The target is a DUF1292 domain-containing protein from Paenibacillus.

Target sequence: MMKYGAEHEEHQFDLKFREAEERGQWRDLYLDLTFKAGQAQPEDLEDPSVLVICNQHGDIVQIVLHDGGCDCEFQFTPMEKAQIEDFVAKHVSV

Starting nanobody binder, numbered sequentially along the chain: QVQLVESGGGLVQPGRSLRLSCAASGYDLSRHESAWYRQAPGKQRELVASILGTGFILYADSVKGRFTISRDNGKNTVYLQMNSLKPEDTAVYYCNVGRLKYWGQGTQVTVSS

Predicted structure:
């Protein structure tokens, strides 16, 4: 995860599909996120989850890290986004 | 307590422009998602534009290229610049912050000759 003013770390996640919500031409996928064993959750990240925004064809257009259901200062690295994309492709019908 | 006050709506002719403003109090818009939704009579409320805390911007296809969302953190205000307005843009426009949590009262936009 990347944060302003700090060195980034690559994390491994356990992901679980929670729900999908349609917002007009967009489909939001909400995923539960748990850090894998041996991964240190950042201290200032209290209630992490994932918002995946898809278009109407199921293409992912953005992946957003949430804290407490809102945007936060952390961002996923490209490798972390790849984990999330792989999870969605294998486990979520869009 | 969170308050959102929309302004800038009105009646305009097709092809004209309006700028909507949403001034927030009790909620810091910097680094948080702000969005504009609209609801036309007989339709469901739909996302028009959003600006994420990261600065990433999302537009509905129907408004892309005509509408611009922006945020002024110094004024704690989010804007929607609406150019080249069409009759199809007629709706009540709602400011939303906190990911569907807090809503303004709405401002009417009517595009008619």
């Amino acid at each position: 995860m990347m944060k302003y003013g700090a060195e980034h770390e690559e994390h491994q996640f356990d992901l679980k599909f929670r729900e999908a919500e349609e917002r007009g031409q967009w489909r939001d996928l909400y995923l539960d996120l748990t850090f894998k064993a041996g991964q240190a959750q950042p201290e200032d990240l209290e209630d992490p989850s994932v918002l995946v925004i898809c278009n109407q064809h199921g293409d992912i257009v953005q992946i957003v890290l949430h804290d407490g259901g809102c945007d936060c200062e952390f961002q996923f690295t490209p490798m972390e986004k790849a984990q999330i994309e792989d999870f969605v492709a294998k486990h979520v019908s869009v | 307590q969170v308050q959102l006050v929309e302004s800038g709506g009105g009646l305009v002719q097709p092809g004209r422009s309006l700028r909507l403003s949403c001034a927030a109090s009790g909620y810091d818009l910097s680094r948080h998602e702000s969005a504009w939704y609209r609801q036309a009579p007989g339709k469901q409320r739909e996302l028009v534009a959003s600006i994420l805390g990261t600065g990433f911007i999302l537009y509905a296809d129907s408004v892309k290229g005509r509408f611009t969302i922006s945020r002024d953190n110094g004024k704690n205000t989010v804007y929607l610049q609406m150019n080249s307005l069409k009759p199809e843009d007629t709706a009540v426009y709602y400011c939303n912050v906190g990911r569907l949590k807090y809503w303004g009262q709405g401002t009417q936009v009517t595009v008619s000759s």

All structures and outcomes here are computed predictions, not experimental measurements.

## Mutant 1: Leu52His/Arg99His

The paired edits Leu52His/Arg99His are predicted to strengthen binding. The starting binder cannot be placed reliably on the target. Now His99, in CDR3, rests against the target's strand residues Leu51 and His66, while His52, in CDR2, only grazes the target's Val64. His99 makes the fuller contact, but this mutant cannot separate the two edits. It becomes the parent, the design on which further edits are made.

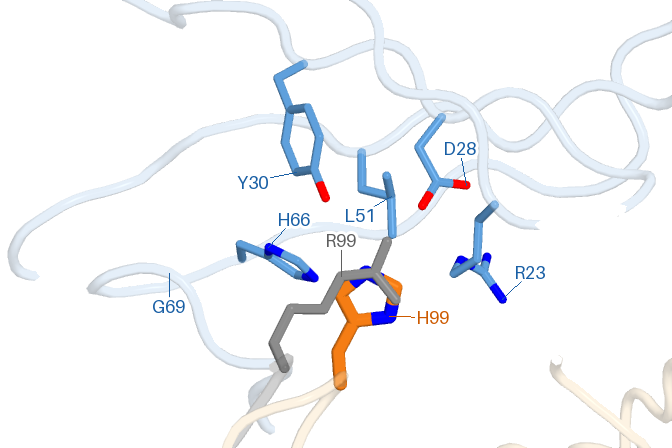
Arg99His near the target's Tyr30, Leu51 and His66, with the old side chain gray, the new one orange and target residues blue. In every panel, a dashed line is a polar contact in that particular model; some don't hold up in repeat predictions, and the text doesn't count them.

## Mutant 2: Tyr59Leu

With Tyr59Leu in CDR2, computed binding goes up. Tyrosine and leucine both merely brush the target's Gln25 and Trp26, so the contacts do not explain the gain. Leu59 is carried forward.

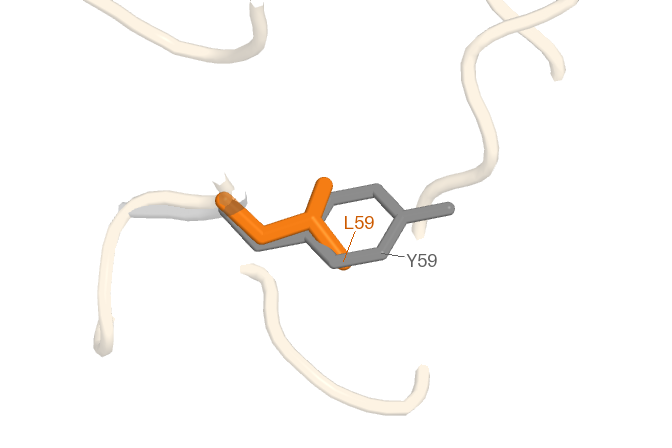
Tyr59Leu, with no target residue close enough to be drawn.

## Mutant 3: His52Leu

His52Leu, which restores the original residue, is superior by the score. Histidine only skims the target's Ile53 and Val64, whereas leucine settles against Gln62. The binder's Glu33 also trades its contact with the target's Asp71 for a salt bridge to Arg23. A flexible aliphatic side chain probably fits these strands better than a rigid ring. Leu52 stays.

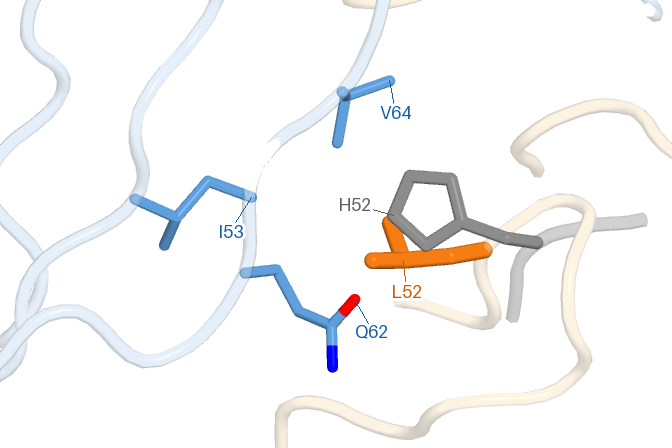
His52Leu with the target's Ile53, Gln62 and Val64.

## Mutant 4: Leu58Phe

Leu58Phe is predicted to weaken binding sharply. Leucine at this CDR2 position lies against the target's hydrophobic Trp26 and Ile53. Phenylalanine keeps these partners and reaches Val61 and Gln62, while the binder's His32 gains a hydrogen bond to the target's Asp71 backbone. The ring may be too bulky despite its wider reach. The parent is unchanged.

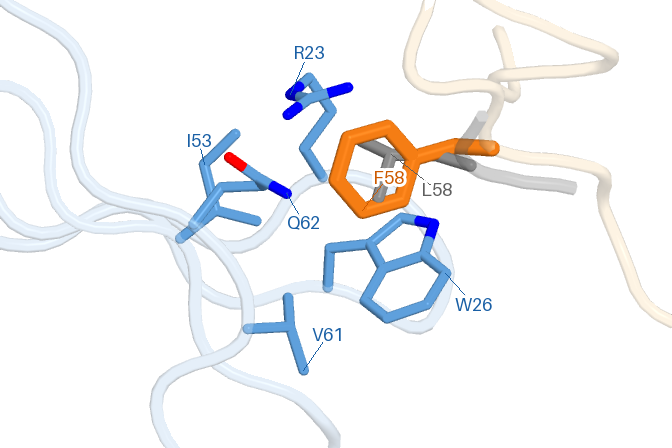
Leu58Phe with the target's Trp26, Ile53, Val61 and Gln62.

## Mutant 5: Lys101Gly

Computed binding falls steeply with Lys101Gly. Lysine in CDR3 leans on the target's loop residue Cys70, whereas glycine has no lasting partner. The binder's His99 also loses the target's Leu51 and His66, and its Arg31 loses Tyr4. Glycine's flexibility may loosen the loop that positions His99. Lys101 is retained.

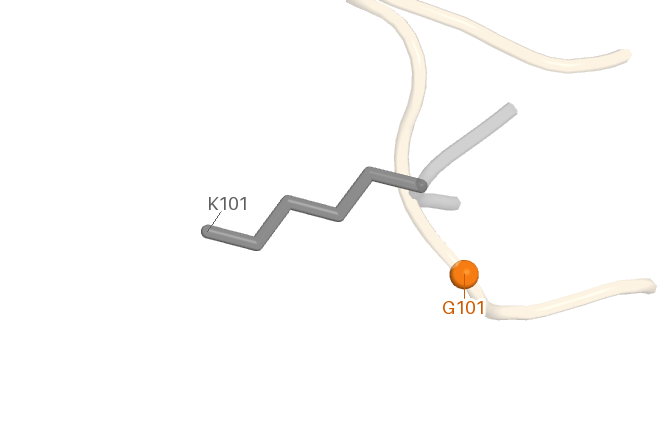
Lys101Gly, with the old binder laid onto the new pose and no target residue close enough to be drawn.

## Mutant 6: Thr54Gln

Thr54Gln leaves predicted binding about level. Threonine in CDR2 sits against the target's loop residue Gln75, which glutamine hardly reaches. The binder's Gly53 backbone gains a hydrogen bond to the target's Asp71, but His32 loses its contact with Asp71 and Leu52 its contact with Gln62. These changes may cancel out. The parent keeps Thr54.

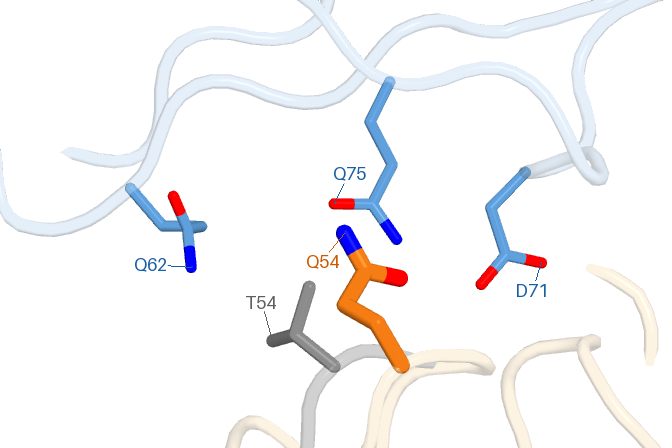
Thr54Gln with the target's Gln62, Asp71 and Gln75.

## Mutant 7: Leu100Thr

By the score, Leu100Thr is roughly equal to the parent. Leucine in CDR3 lies along the target's Arg23, and the shorter threonine finds no consistent contact. That interaction therefore seems to contribute little. The edit is not carried forward.

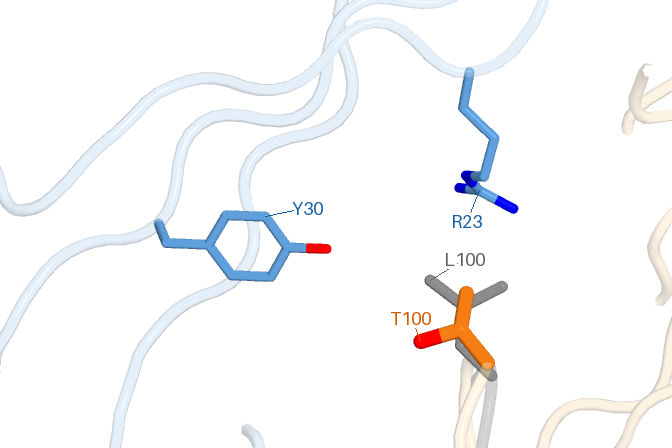
Leu100Thr with the target's Arg23 and Tyr30.

## Mutant 8: Phe56His

Computed binding goes down with Phe56His. Phenylalanine in CDR2 covers the target's Val61 and Gln62. Histidine stays against Gln62 and hydrogen-bonds to it, but leaves Val61. Elsewhere, the binder's His32 gains a hydrogen bond to the target's Asp71 backbone, and Glu33 loses its salt bridge to Arg23. Burying a polar group here may cost more than its hydrogen bond repays. Phe56 remains.

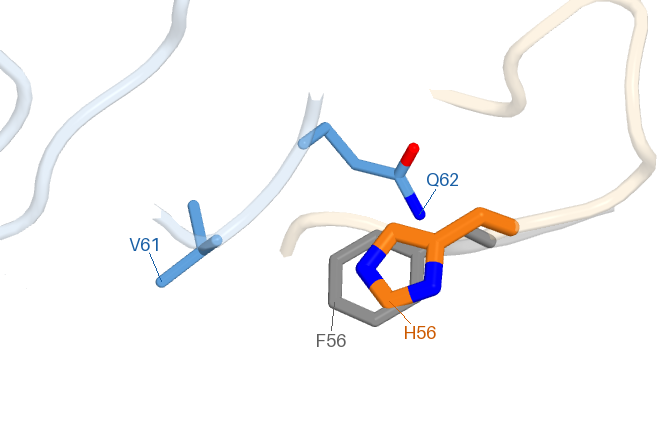
Phe56His with the target's Val61 and Gln62.

## Mutant 9: Gly53Lys

Gly53Lys is far inferior by the score. Glycine in CDR2 makes only faint contact with the target's Asp71. Lysine lies against Cys72 and Glu73 and hydrogen-bonds to the Cys72 backbone. The binder's Arg31 swaps the target's Tyr4 for a salt bridge to Glu73, and His32 hydrogen-bonds to Asp71. These gains do not explain the drop, though the loop may need glycine's small size or backbone freedom. The edit is dropped.

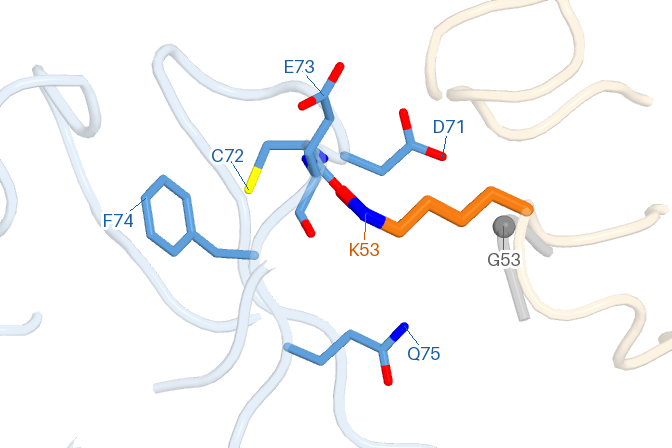
Gly53Lys with the target's Asp71, Cys72 and Glu73.

## Mutant 10: His99Arg

Reverting with His99Arg is predicted to weaken binding greatly. Histidine hydrogen-bonds to the target's Tyr30 and nestles against Leu51 and His66. Arginine gives these up for a salt bridge to Asp28, bringing its positive charge close to the target's Arg23. The binder's Arg31 also loses the target's Tyr4. Repulsion and poorer fit are the likely costs, and this isolated edit suggests that His99 drove the gain in mutant 1. The parent keeps it.

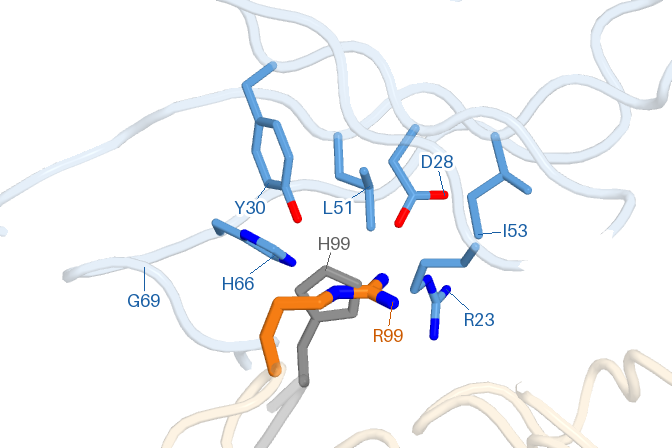
His99Arg with the target's Arg23, Asp28, Tyr30, Leu51 and His66.

## Mutant 11: Leu58Trp

With Leu58Trp, computed binding drops a long way. Leucine fits against the target's Trp26 and Ile53, but with tryptophan the binder no longer has a reliable placement. Together with Leu58Phe, this points to a site too tight for aromatic rings. Leu58 stays.

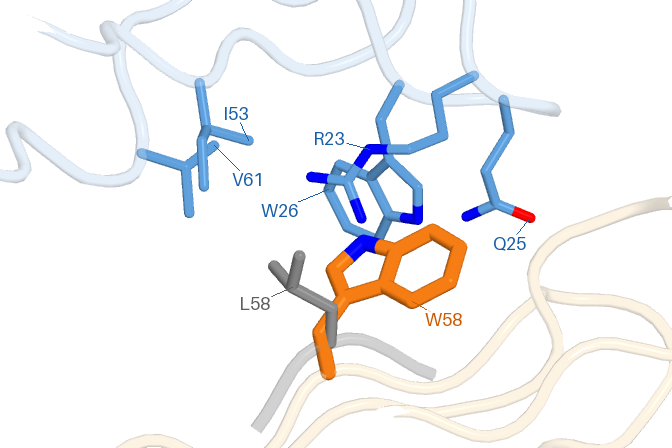
Leu58Trp laid onto the parent's pose, with the target's Trp26, Ile53 and Val61.

## Mutant 12: Phe56Gly

Phe56Gly makes little difference to predicted binding. Glycine loses the target's Val61 and barely reaches Gln62. The binder's Leu52 picks up the target's Val64 and Asp71, and Arg31 exchanges Tyr4 for a salt bridge to Glu73. Meanwhile, His32 leaves Asp71 and Glu33 loses its salt bridge to Arg23. The ring thus seems dispensable, perhaps because neighbors compensate and no polar side chain is buried. The parent is unchanged.

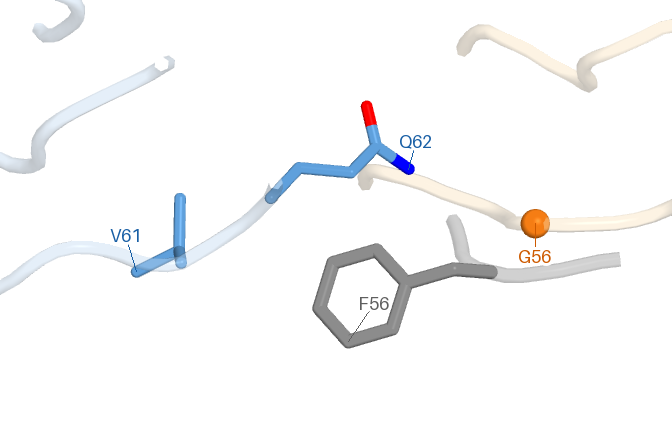
Phe56Gly with the target's Val61 and Gln62.

## Mutant 13: Arg31Tyr

Arg31Tyr in CDR1 is predicted to strengthen binding. Arginine contacts the target's Tyr4, whereas tyrosine lies against Glu73. The binder's Gly53 backbone gains a hydrogen bond to the target's Asp71. His32 loses its contact with that aspartate, and the negatively charged Glu33 no longer sits close to it. A broad ring may seat the binder better against this acidic loop. This mutant becomes the parent.

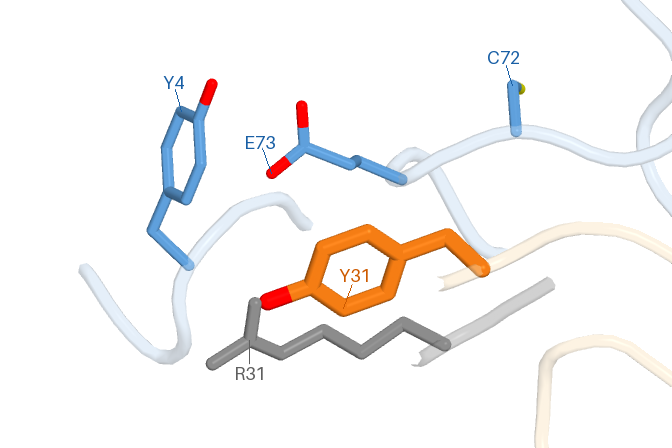
Arg31Tyr with the target's Tyr4, Cys72 and Glu73.

## Mutant 14: Phe56Thr

The score rates Phe56Thr as markedly inferior. Threonine replaces the ring's contacts with the target's Val61 and Gln62 by a hydrogen bond to Gln62, and the binder's Glu33 again approaches the like-charged Asp71. Since glycine is tolerated and histidine is not, the trouble is probably a polar side chain here more than the missing ring. Phe56 is retained.

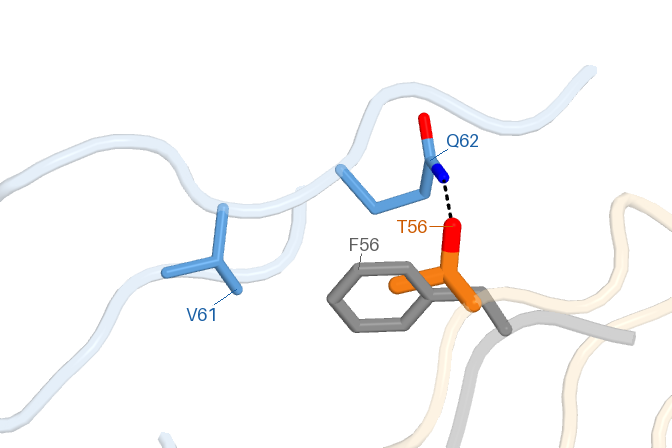
Phe56Thr with the target's Val61 and Gln62.

## Mutant 15: Ser50Ile

Computed binding goes up with Ser50Ile in CDR2. Both residues make only glancing contact with the target's Arg23. The binder's Tyr37 loses its contact with Arg23, and Glu33 moves near the target's Asp71, so the contacts do not account for the gain. Isoleucine's preference for strands might steady the binder itself. The edit joins the parent.

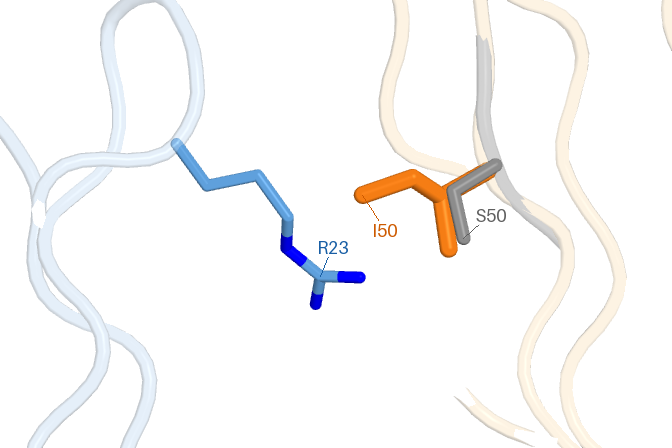
Ser50Ile with the target's Arg23.

## Mutant 16: Leu52Phe

Leu52Phe is predicted to weaken binding severely. Phenylalanine keeps leucine's contacts with the target's Ile53 and Gln62 and adds Val64, while the binder's Leu58 gains Val61. However, the binder's Phe56 loses Val61, and His32 and His99 both lose Cys70. As with histidine, a rigid ring seems to fit poorly here, perhaps displacing its neighbors. Leu52 stays.

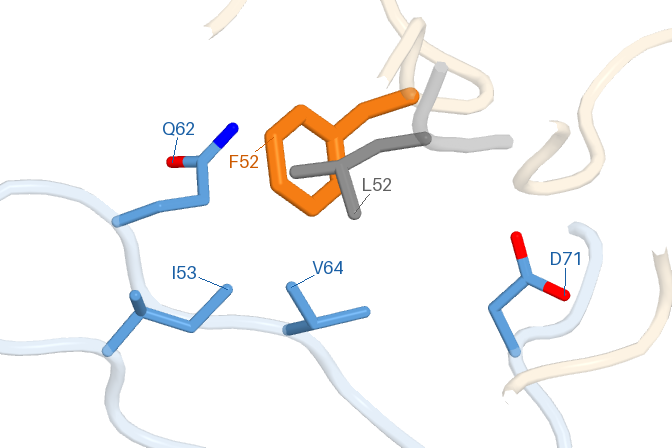
Leu52Phe with the target's Ile53, Gln62 and Val64.

## What the target wants

The best design overall is mutant 15, which carries Arg31Tyr/Ser50Ile/Tyr59Leu/Arg99His. It is far superior to the start by the score, and its interface is predicted with confidence.

Final sequence: QVQLVESGGGLVQPGRSLRLSCAASGYDLSYHESAWYRQAPGKQRELVAIILGTGFILLADSVKGRFTISRDNGKNTVYLQMNSLKPEDTAVYYCNVGHLKYWGQGTQVTVSS

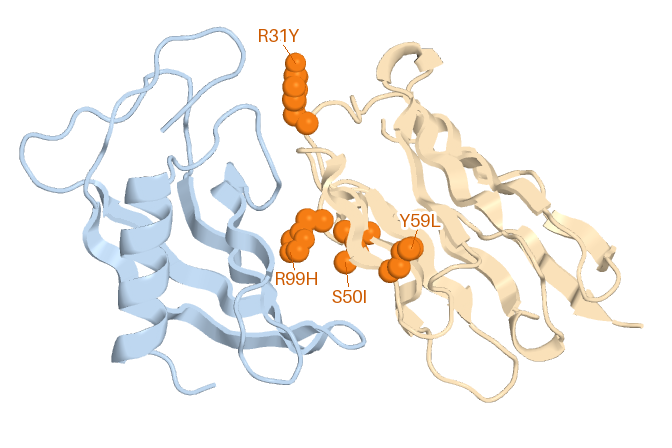
The final complex, with the target pale blue, the binder pale orange and side chains that differ from the start as orange spheres.

On the target's strands, the predictions favor histidine at binder position 99, hydrogen-bonded to Tyr30 and resting against Leu51, His66 and the neighboring loop's Cys70. They favor leucines at 52 and 58, covering the target's Trp26, Ile53 and Gln62. Position 56, beside Val61 and Gln62, accepts phenylalanine or glycine.

Along the target's loops, they favor tyrosine at binder position 31 against Tyr4 and Glu73, glycine at 53 with its backbone bonded to Asp71, and lysine over glycine at 101. Ile50 and Leu59 help for reasons the contacts leave unclear, while positions 54 and 100 tolerate the edits tried. Other binder residues complete the modelled interface without having been tested: His32 meets Cys70, Glu33 pairs with Arg23, and the framework's Leu47 and Asp61 engage Arg23, Gln25 and Trp26.

The predictions disfavor aromatic rings at binder positions 52 and 58, polar side chains at 56, lysine at 53 and arginine at 99. Overall, they favor side chains of the right size and polarity over those that merely add contacts.